Student: The target is a DIP1984 family protein from Deinococcus: MILAEALIRRKEFKTRIADLQRRLQSVLVVQEGDTPFENPQELLTLLGDMLGEYQALIAAIHRTNLIARLPDGRSLTEAIVARDILDERMAILRGLADQAGRVSERIAHSELRYVPQVDVAELRRTVDRCAQERRRLDVQIQATNWRVDLVAASVQ

The starting design is a 68-residue minibinder: QRLSERAEAFERFADEALERSEGDPSSDDIARVAEAFADLIDGDEENEEEAWDFFQRFMRAAGGNADQ

Backbone model:
Amino acid sequence: MILAEALIRRKEFKTRIADLQRRLQSVLVVQEGDTPFENPQELLTLLGDMLGEYQALIAAIHRTNLIARLPDGRSLTEAIVARDILDERMAILRGLADQAGRVSERIAHSELRYVPQVDVAELRRTVDRCAQERRRLDVQIQATNWRVDLVAASVQ
Amino acid sequence: QRLSERAEAFERFADEALERSEGDPSSDDIARVAEAFADLIDGDEENEEEAWDFFQRFMRAAGGNADQ
């Protein structure tokens, strides 16, 4: 199984578990004299089995992310972290550029104005470069997801 | 070369993969499209955002949600 298929299956497990939880909630308690539509003990056993499979799948994805390599030699784990930090950097710098841009609209009563201490245009250019880097990194992550095989479970 | 020519060639390649598979391309085809897109944007920065939007639409149609 390739890594991308495992990622899709992981998302499907989340949906299946949520559906099973709803089915349990509907049959967990019934009015005296009623019979639940499904057997709650059977659903609990199914939930336990499904959670076990889900756990094994998540662990296999994490192992694969540590081994898989992008063309620049980074692991998939390192690449995902780098992408997340690019997002954080862009959000911070964009907010700072917006704040510094607004300060130039203020005029003091003494005809002295507030003056930005940073080059706002350069901050915005840095955000644009980060956005480009983020897109390039993200496509490399996606290409890797579809190229590499999921690492087999170590034992069972 | 210009991005629009290379971008059009990429888009035809991806569309042919979808058409050939009747909207359900193999994982190998998806990986080839992802690699072709990676090669496209590596050398051309002016129209990268348009090509990125097309690639994202392809991945939604073909690969489902394999995000991490």
């Amino acid at each position: 199984m390739i890594l991308a298929e495992a990622l899709i299956r992981r998302k499907e497990f989340k949906t299946r578990i949520a559906d099973l939880q709803r089915r349990l909630q509907s049959v967990l308690v019934v009015q005296e004299g009623d019979t639940p539509f499904e057997n709650p003990q059977e659903l609990l056993t199914l939930l336990g089995d499904m959670l076990g499979e889900y756990q094994a799948l998540i662990a296999a994805i994490h192992r694969t992310n540590l081994i898989a390599r992008l063309p620049d030699g980074r692991s998939l784990t390192e690449a995902i972290v780098a992408r997340d930090i690019l997002d954080e950097r862009m959000a911070i710098l964009r907010g700072l550029a917006d704040q510094a841009g607004r300060v130039s609209e203020r005029i003091a009563h003494s005809e002295l104005r507030y003056v930005p201490q940073v080059d706002v245009a350069e901050l915005r250019r840095t955000v644009d470069r980060c956005a480009q880097e983020r897109r390039r990194l993200d496509v490399q992550i996606q290409a890797t997801n579809w190229r590499v095989d999921l690492v087999a479970a170590s034992v069972q | 070369q210009r991005l629009s020519e290379r971008a059009e060639a990429f888009e035809r390649f991806a569309d042919e993969a979808l058409e050939r598979s009747e909207g359900d391309p193999s994982s190998d085809d998806i990986a080839r499209v992802a690699e072709a897109f990676a090669d496209l944007i590596d050398g051309d920065e002016e129209n990268e955002e348009e090509a990125w939007d097309f690639f994202q639409r392809f991945m939604r149609a073909a690969g489902g949600n394999a995000d991490q």

How does it sit?

Tutor: Its second and third helices lie against a target helix. Binder Ile30 and Met59 touch target Trp146, binder Phe37, Trp52 and Phe55 gather around target Val139, and binder glutamates pair with target Arg135, Arg136 and Arg147. The binder's tail reaches target Leu7 and Ile80. All structures and binding effects here are computed, not measured. Each replacement is made on the template, the best binder so far, which changes only when a design improves on it.

Student: Does Ala31 to Met with Ile41 to Val make a better binder?

Tutor: No, a far poorer one is predicted. Both positions are in the second helix, where Ala31 lies against target Trp146, and Ile41 against target Arg136 and Val139. The variant cannot be placed reliably. Methionine may crowd the tryptophan, but the two effects cannot be separated.

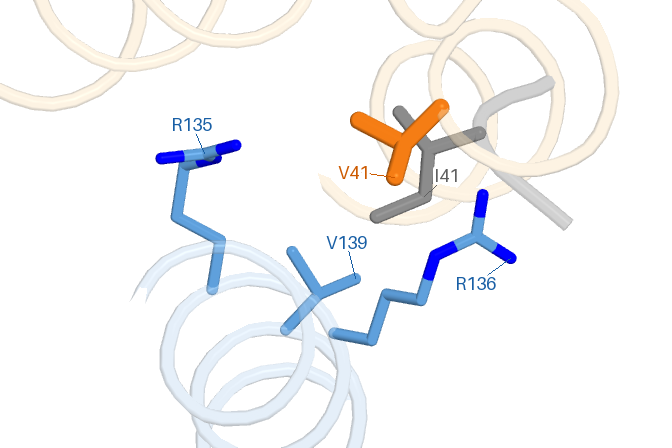
Ile41 to Val, with the old side chain gray, the new one orange, and target Arg135, Arg136 and Val139 blue. Only one of the repeated predictions is pictured each time, with dashes for its possible hydrogen bonds; the text goes by what most predictions agree on, which may be fewer bonds.

Student: Is Glu48 to Leu with Phe55 to Leu likely to gain or lose affinity?

Tutor: It is expected to lose a great deal. In the template's third helix, Glu48 forms salt bridges with target Arg135 and Arg136, while Phe55 touches target Val139 and Gln142. No dependable arrangement emerges with the leucines; losing either the charge or the ring could matter.

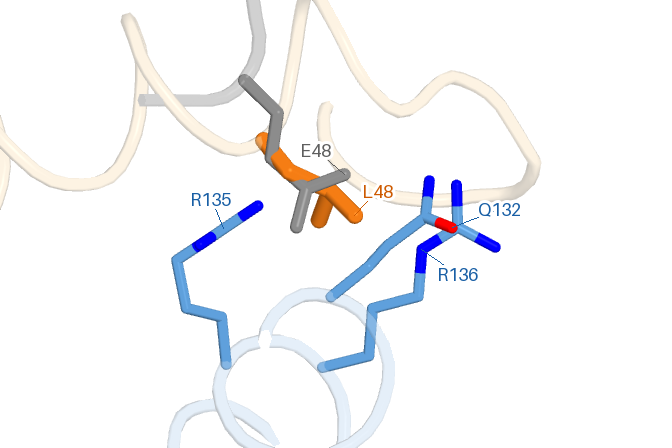
Glu48 to Leu, laid onto the earlier pose, with target Gln132, Arg135 and Arg136.

Student: Does Gln68 to Asn weaken or strengthen the grip?

Tutor: It strengthens the predicted grip, and this design becomes the template. At the tip of the tail, asparagine still touches target Leu7 and Ile80 and keeps the hydrogen bonds to target Asn65, Asn145 and, through its backbone, Arg83. The same amide, one carbon shorter, may fit more neatly.

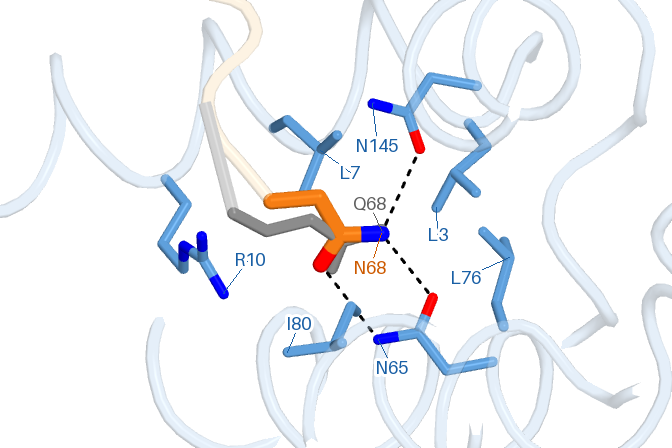
Gln68 to Asn among target Leu7, Asn65, Ile80 and Asn145.

Student: Would Gly64 to Leu be a stronger or weaker candidate?

Tutor: Much weaker, by prediction. Gly64 has no lasting target contact, yet leucine leaves the binding arrangement uncertain. Glycine may allow a loop shape that positions the tail.

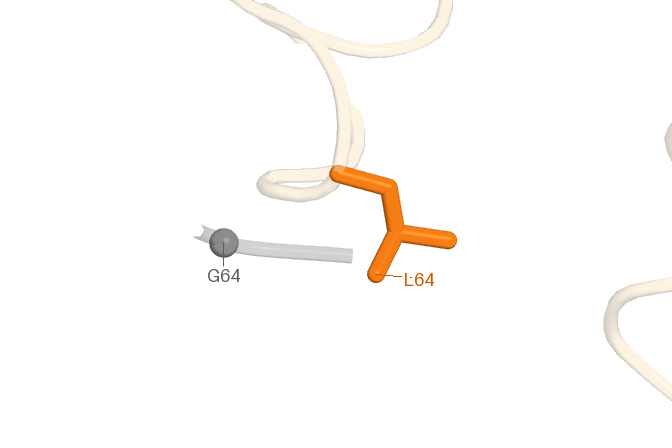
Gly64 to Leu, laid onto the earlier pose, with no target residue close enough to draw.

Student: Is the Phe37 to Gln version a better binder?

Tutor: No, it is modelled as far poorer. Glutamine still reaches target Val139 from the second helix, as phenylalanine does, but a polar amide is probably a poor partner for that nonpolar side chain.

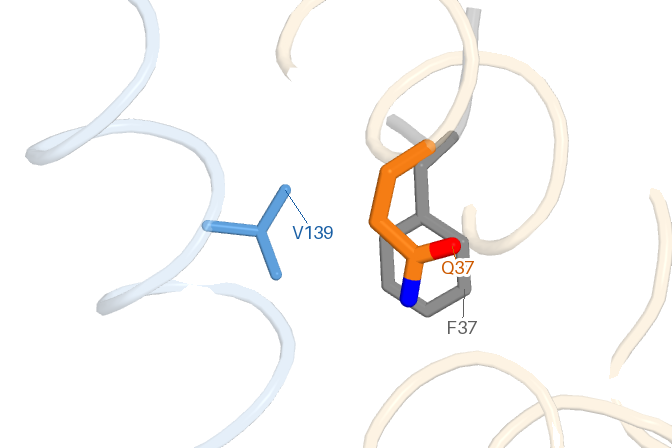
Phe37 to Gln beside target Val139.

Student: Is Glu35 to Arg likely to gain or lose affinity?

Tutor: A large loss is predicted. Glu35, in the second helix, forms a salt bridge with target Arg147. Arginine would bring two positive charges together, which may explain why no convincing complex appears.

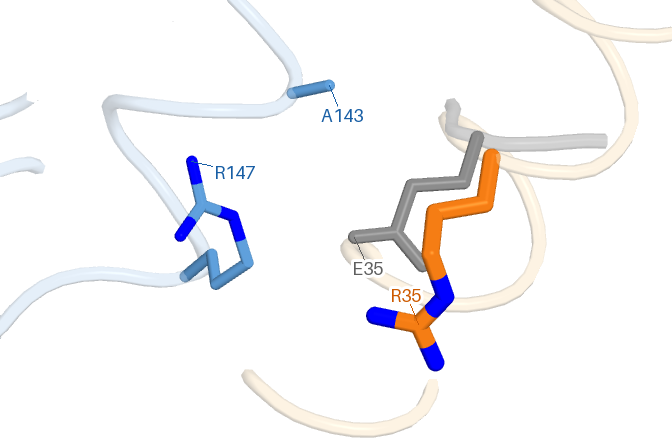
Glu35 to Arg, laid onto the earlier pose, with target Ala143 and Arg147.

Student: Does Met59 to Arg weaken or strengthen the grip?

Tutor: It sharply weakens the computed grip. Met59, in the third helix, rests on target Gln142 and Trp146, and the variant has no reliable placement. This spot seems to prefer an uncharged, hydrophobic chain.

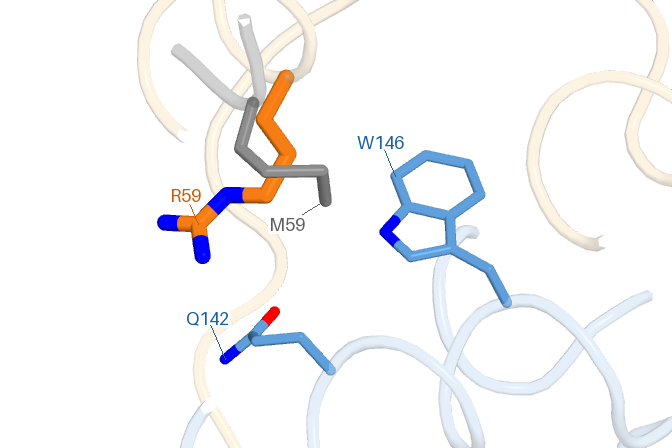
Met59 to Arg beside target Gln142 and Trp146.

Student: Would Ser27 to Pro with Phe37 to Met be stronger or weaker?

Tutor: Stronger, the predictions suggest, and both enter the template. Ser27, in the second helix, touches target Trp146; proline also reaches target Ile2. Methionine keeps a nonpolar contact with target Val139, and binder Asp42 takes over from Glu48 in pairing with target Arg136. Neither replacement can be credited alone.

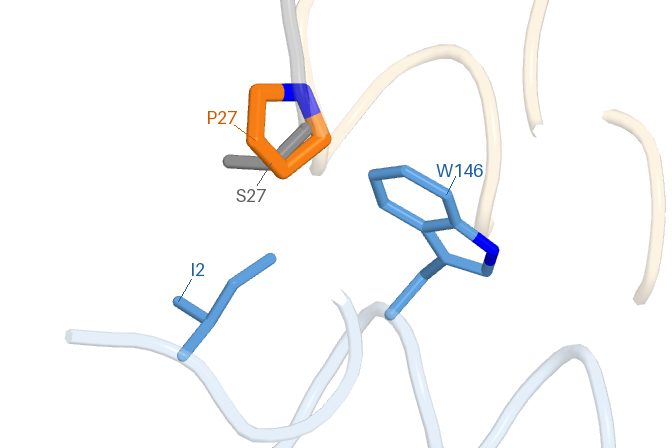
Ser27 to Pro beside target Ile2 and Trp146.

Student: Does Glu35 to Asp make a better binder?

Tutor: Yes, it is predicted to, and it is carried forward. The salt bridge with target Arg147 persists, although binder Ala31 leaves target Trp146. The shorter acid may hold its partner with less loss of flexibility.

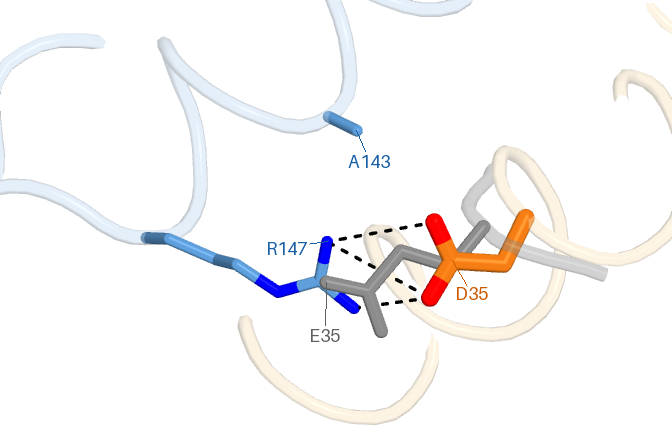
Glu35 to Asp beside target Ala143 and Arg147.

Student: Should Asn47 to His with Gly64 to Leu gain or lose affinity?

Tutor: A heavy loss is expected. Position 47, in a loop, makes no lasting contact either way. Leucine now reaches target Trp146, but binder Phe55 leaves target Val139. Since Leu64 also fares badly on its own, it is the likelier cause.

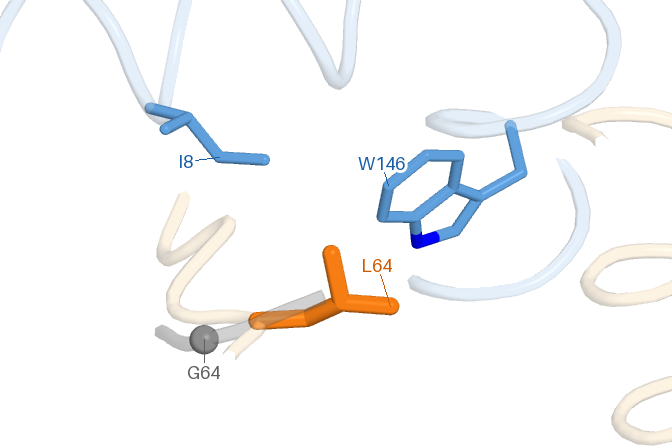
Gly64 to Leu near target Ile8 and Trp146.

Student: What does Asn68 to Gly do to the grip?

Tutor: It greatly weakens the modelled grip. Contacts with target Leu7, Ile80, Asn65, Asn145 and Arg83 give way to a backbone hydrogen bond to target Arg10. The asparagine side chain apparently anchors the tail.

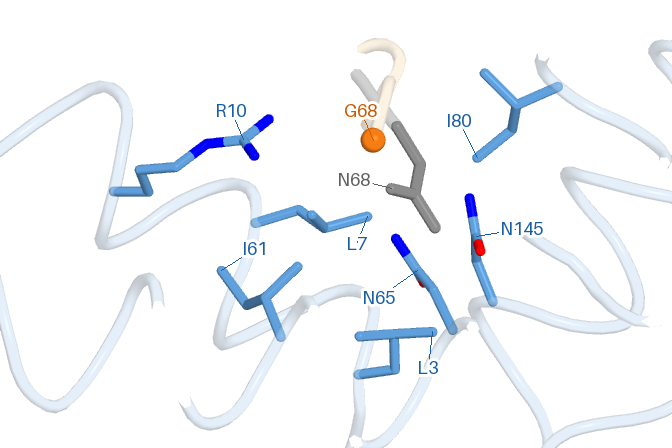
Asn68 to Gly among target Leu7, Arg10, Asn65, Ile80 and Asn145.

Student: Is Ala38 to Val with Ala66 to Met a stronger or weaker candidate?

Tutor: Far weaker, as computed. Ala38, in the second helix, grazes target Val139; valine meets it and target Arg136. In the tail, methionine keeps alanine's contacts with target Ala4, Ile8 and Trp146 and reaches target Leu7, which binder Asn68 loses. It may displace the tail's anchor, though this pair alone cannot show which replacement is responsible.

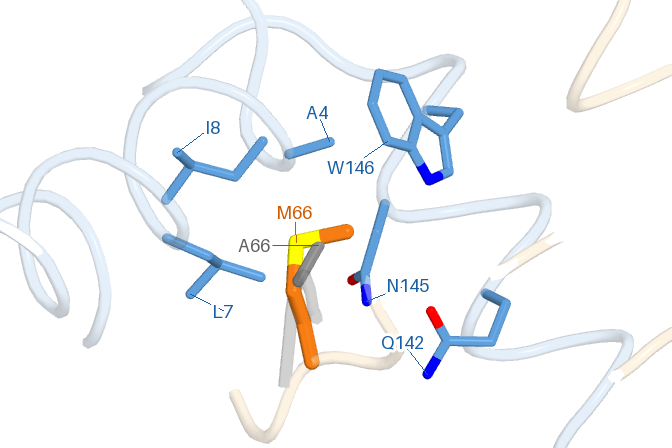
Ala66 to Met among target Ala4, Leu7, Ile8 and Trp146.

Student: Is the Ala31 to Ser version a better binder?

Tutor: No, it is predicted to be much poorer. Alanine lies against target Arg147 in the template. Serine hydrogen-bonds to that residue and the backbone of target Ala143, but these bonds may not repay the cost of stripping water from its hydroxyl.

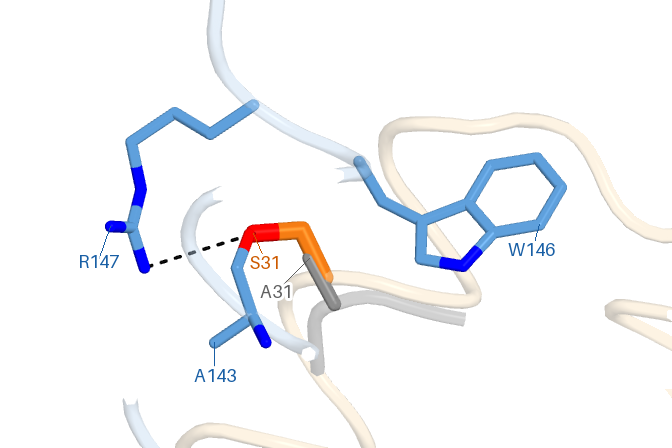
Ala31 to Ser beside target Ala143, Trp146 and Arg147.

Student: Would Ala36 to Phe with Trp52 to Glu gain or lose affinity?

Tutor: Predicted affinity falls steeply. Position 36 stays out of contact. Trp52, in the third helix, spans target Arg135, Asp138 and Val139, whereas glutamate touches only Arg135. Losing the broad ring is a plausible cause, though not an isolated one.

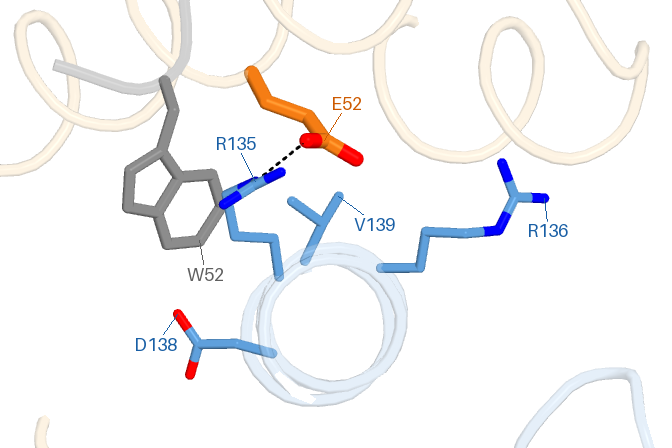
Trp52 to Glu beside target Arg135, Asp138 and Val139.

Student: Does Ala31 to Ser with Asn65 to Tyr loosen or tighten the grip?

Tutor: It greatly loosens the predicted grip. Serine trades target Arg147 for Trp146. Binder Asn65, in the tail, only brushes target Ile8 and Lys11; tyrosine hydrogen-bonds to target Asp138 and touches Gln142. Serine already fares badly alone, so tyrosine's effect is unclear.

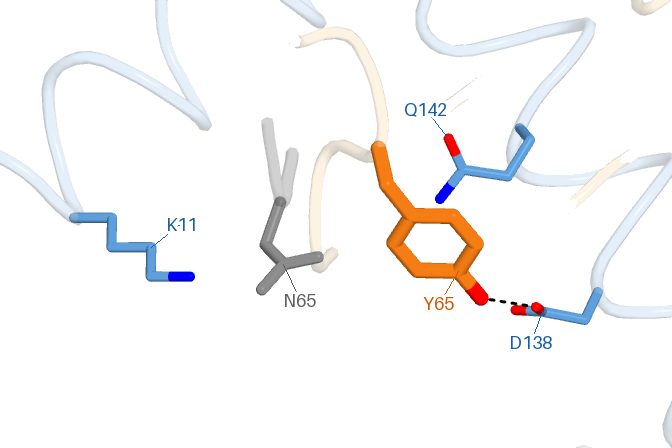
Binder Asn65 to Tyr near target Lys11, Asp138 and Gln142.

Student: Would Ala34 to Thr be stronger or weaker?

Tutor: Much weaker, by prediction. This second-helix alanine sits against target Ala143; threonine also meets target Gln142, while binder Ala31 loses target Arg147. A branched side chain may be too bulky here.

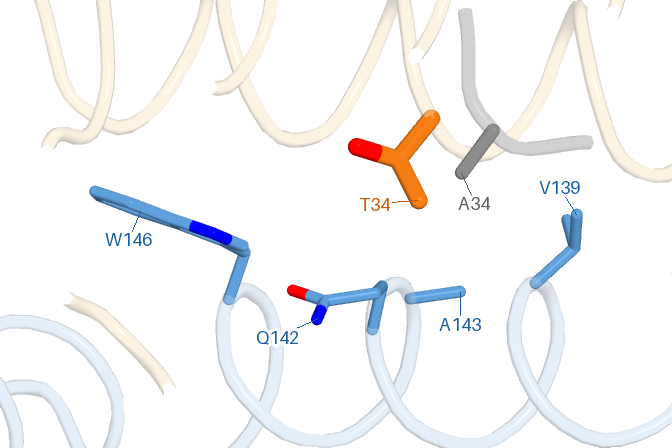
Ala34 to Thr beside target Gln142 and Ala143.

Student: Does Ile30 to Gly make a better binder?

Tutor: No, a far poorer one is expected. Ile30 leans on target Trp146, and no trustworthy complex emerges with glycine, which removes that side chain and may also loosen the binder's second helix.

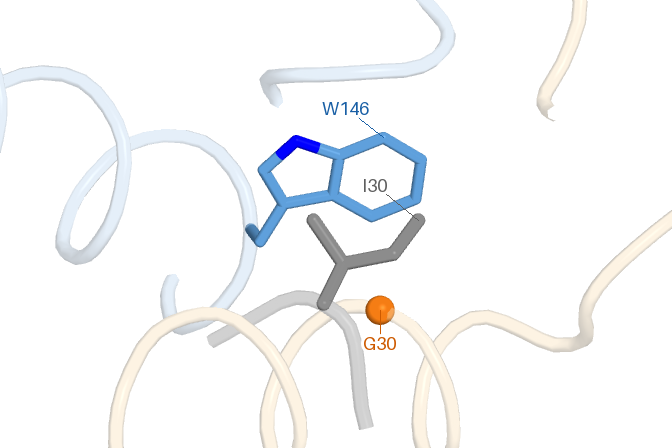
Ile30 to Gly beside target Trp146.

Student: Is Ala38 to Val alone likely to gain or lose affinity?

Tutor: Neither; predicted affinity roughly holds, and the template keeps alanine. Fuller contact with target Arg136 and Val139 brings no clear benefit. This points to Met66 as the problem in the earlier pair.

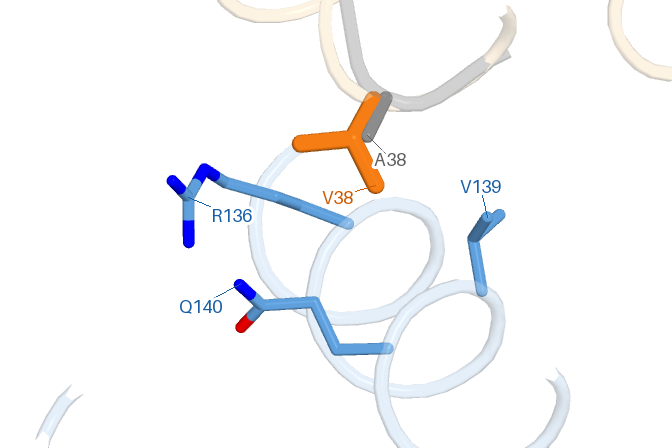
Ala38 to Val beside target Arg136, Val139 and Gln140.

Student: Does Gln56 to Leu weaken or strengthen the grip?

Tutor: It greatly weakens the computed grip. Glutamine skims target Asp138 from the third helix; leucine makes no lasting contact, and binder Trp52 loses Asp138 too. These small changes do not explain so large a drop.

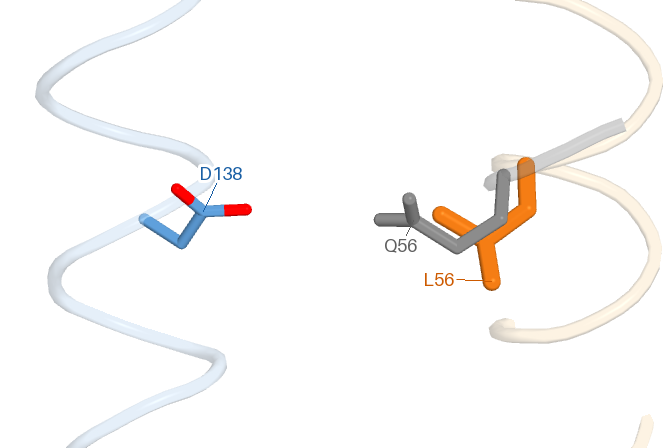
Gln56 to Leu near target Asp138.

Student: Which design is best overall?

Tutor: The one combining Ser27 to Pro, Glu35 to Asp, Phe37 to Met and Gln68 to Asn. It has a confidently modelled interface and is predicted to bind far better than the start: QRLSERAEAFERFADEALERSEGDPSPDDIARVADAMADLIDGDEENEEEAWDFFQRFMRAAGGNADN

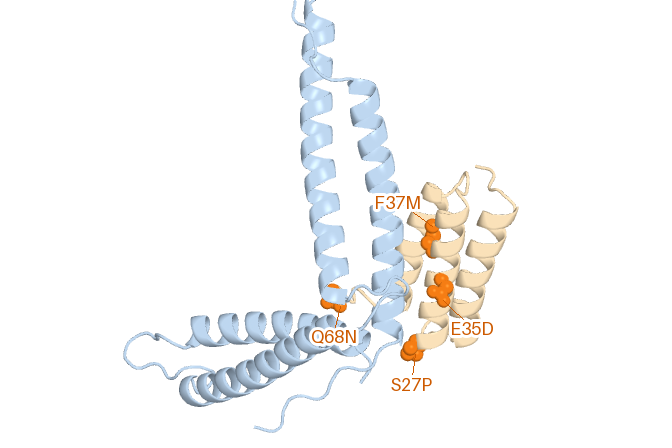
The final complex, target pale blue and binder pale orange, with side chains that differ from the start as orange spheres.

Student: What does this target want from a binder?

Tutor: The predictions favor nonpolar cover for two target residues: binder Pro27, Ile30, Met59 and Ala66 around Trp146, and binder Met37, Trp52 and Phe55 around Val139. They favor acids facing the target's arginines, with binder Asp35, Asp42 and Glu48 meeting Arg147, Arg136 and Arg135 respectively, and a short amide at binder position 68 to secure the tail.

On the binder, they also favor keeping alanine at 31, 34 and 66, glycine at 64 and glutamine at 56. They disfavor arginine at 35 or 59, a polar amide at 37, and removing the side chain at 30 or 68.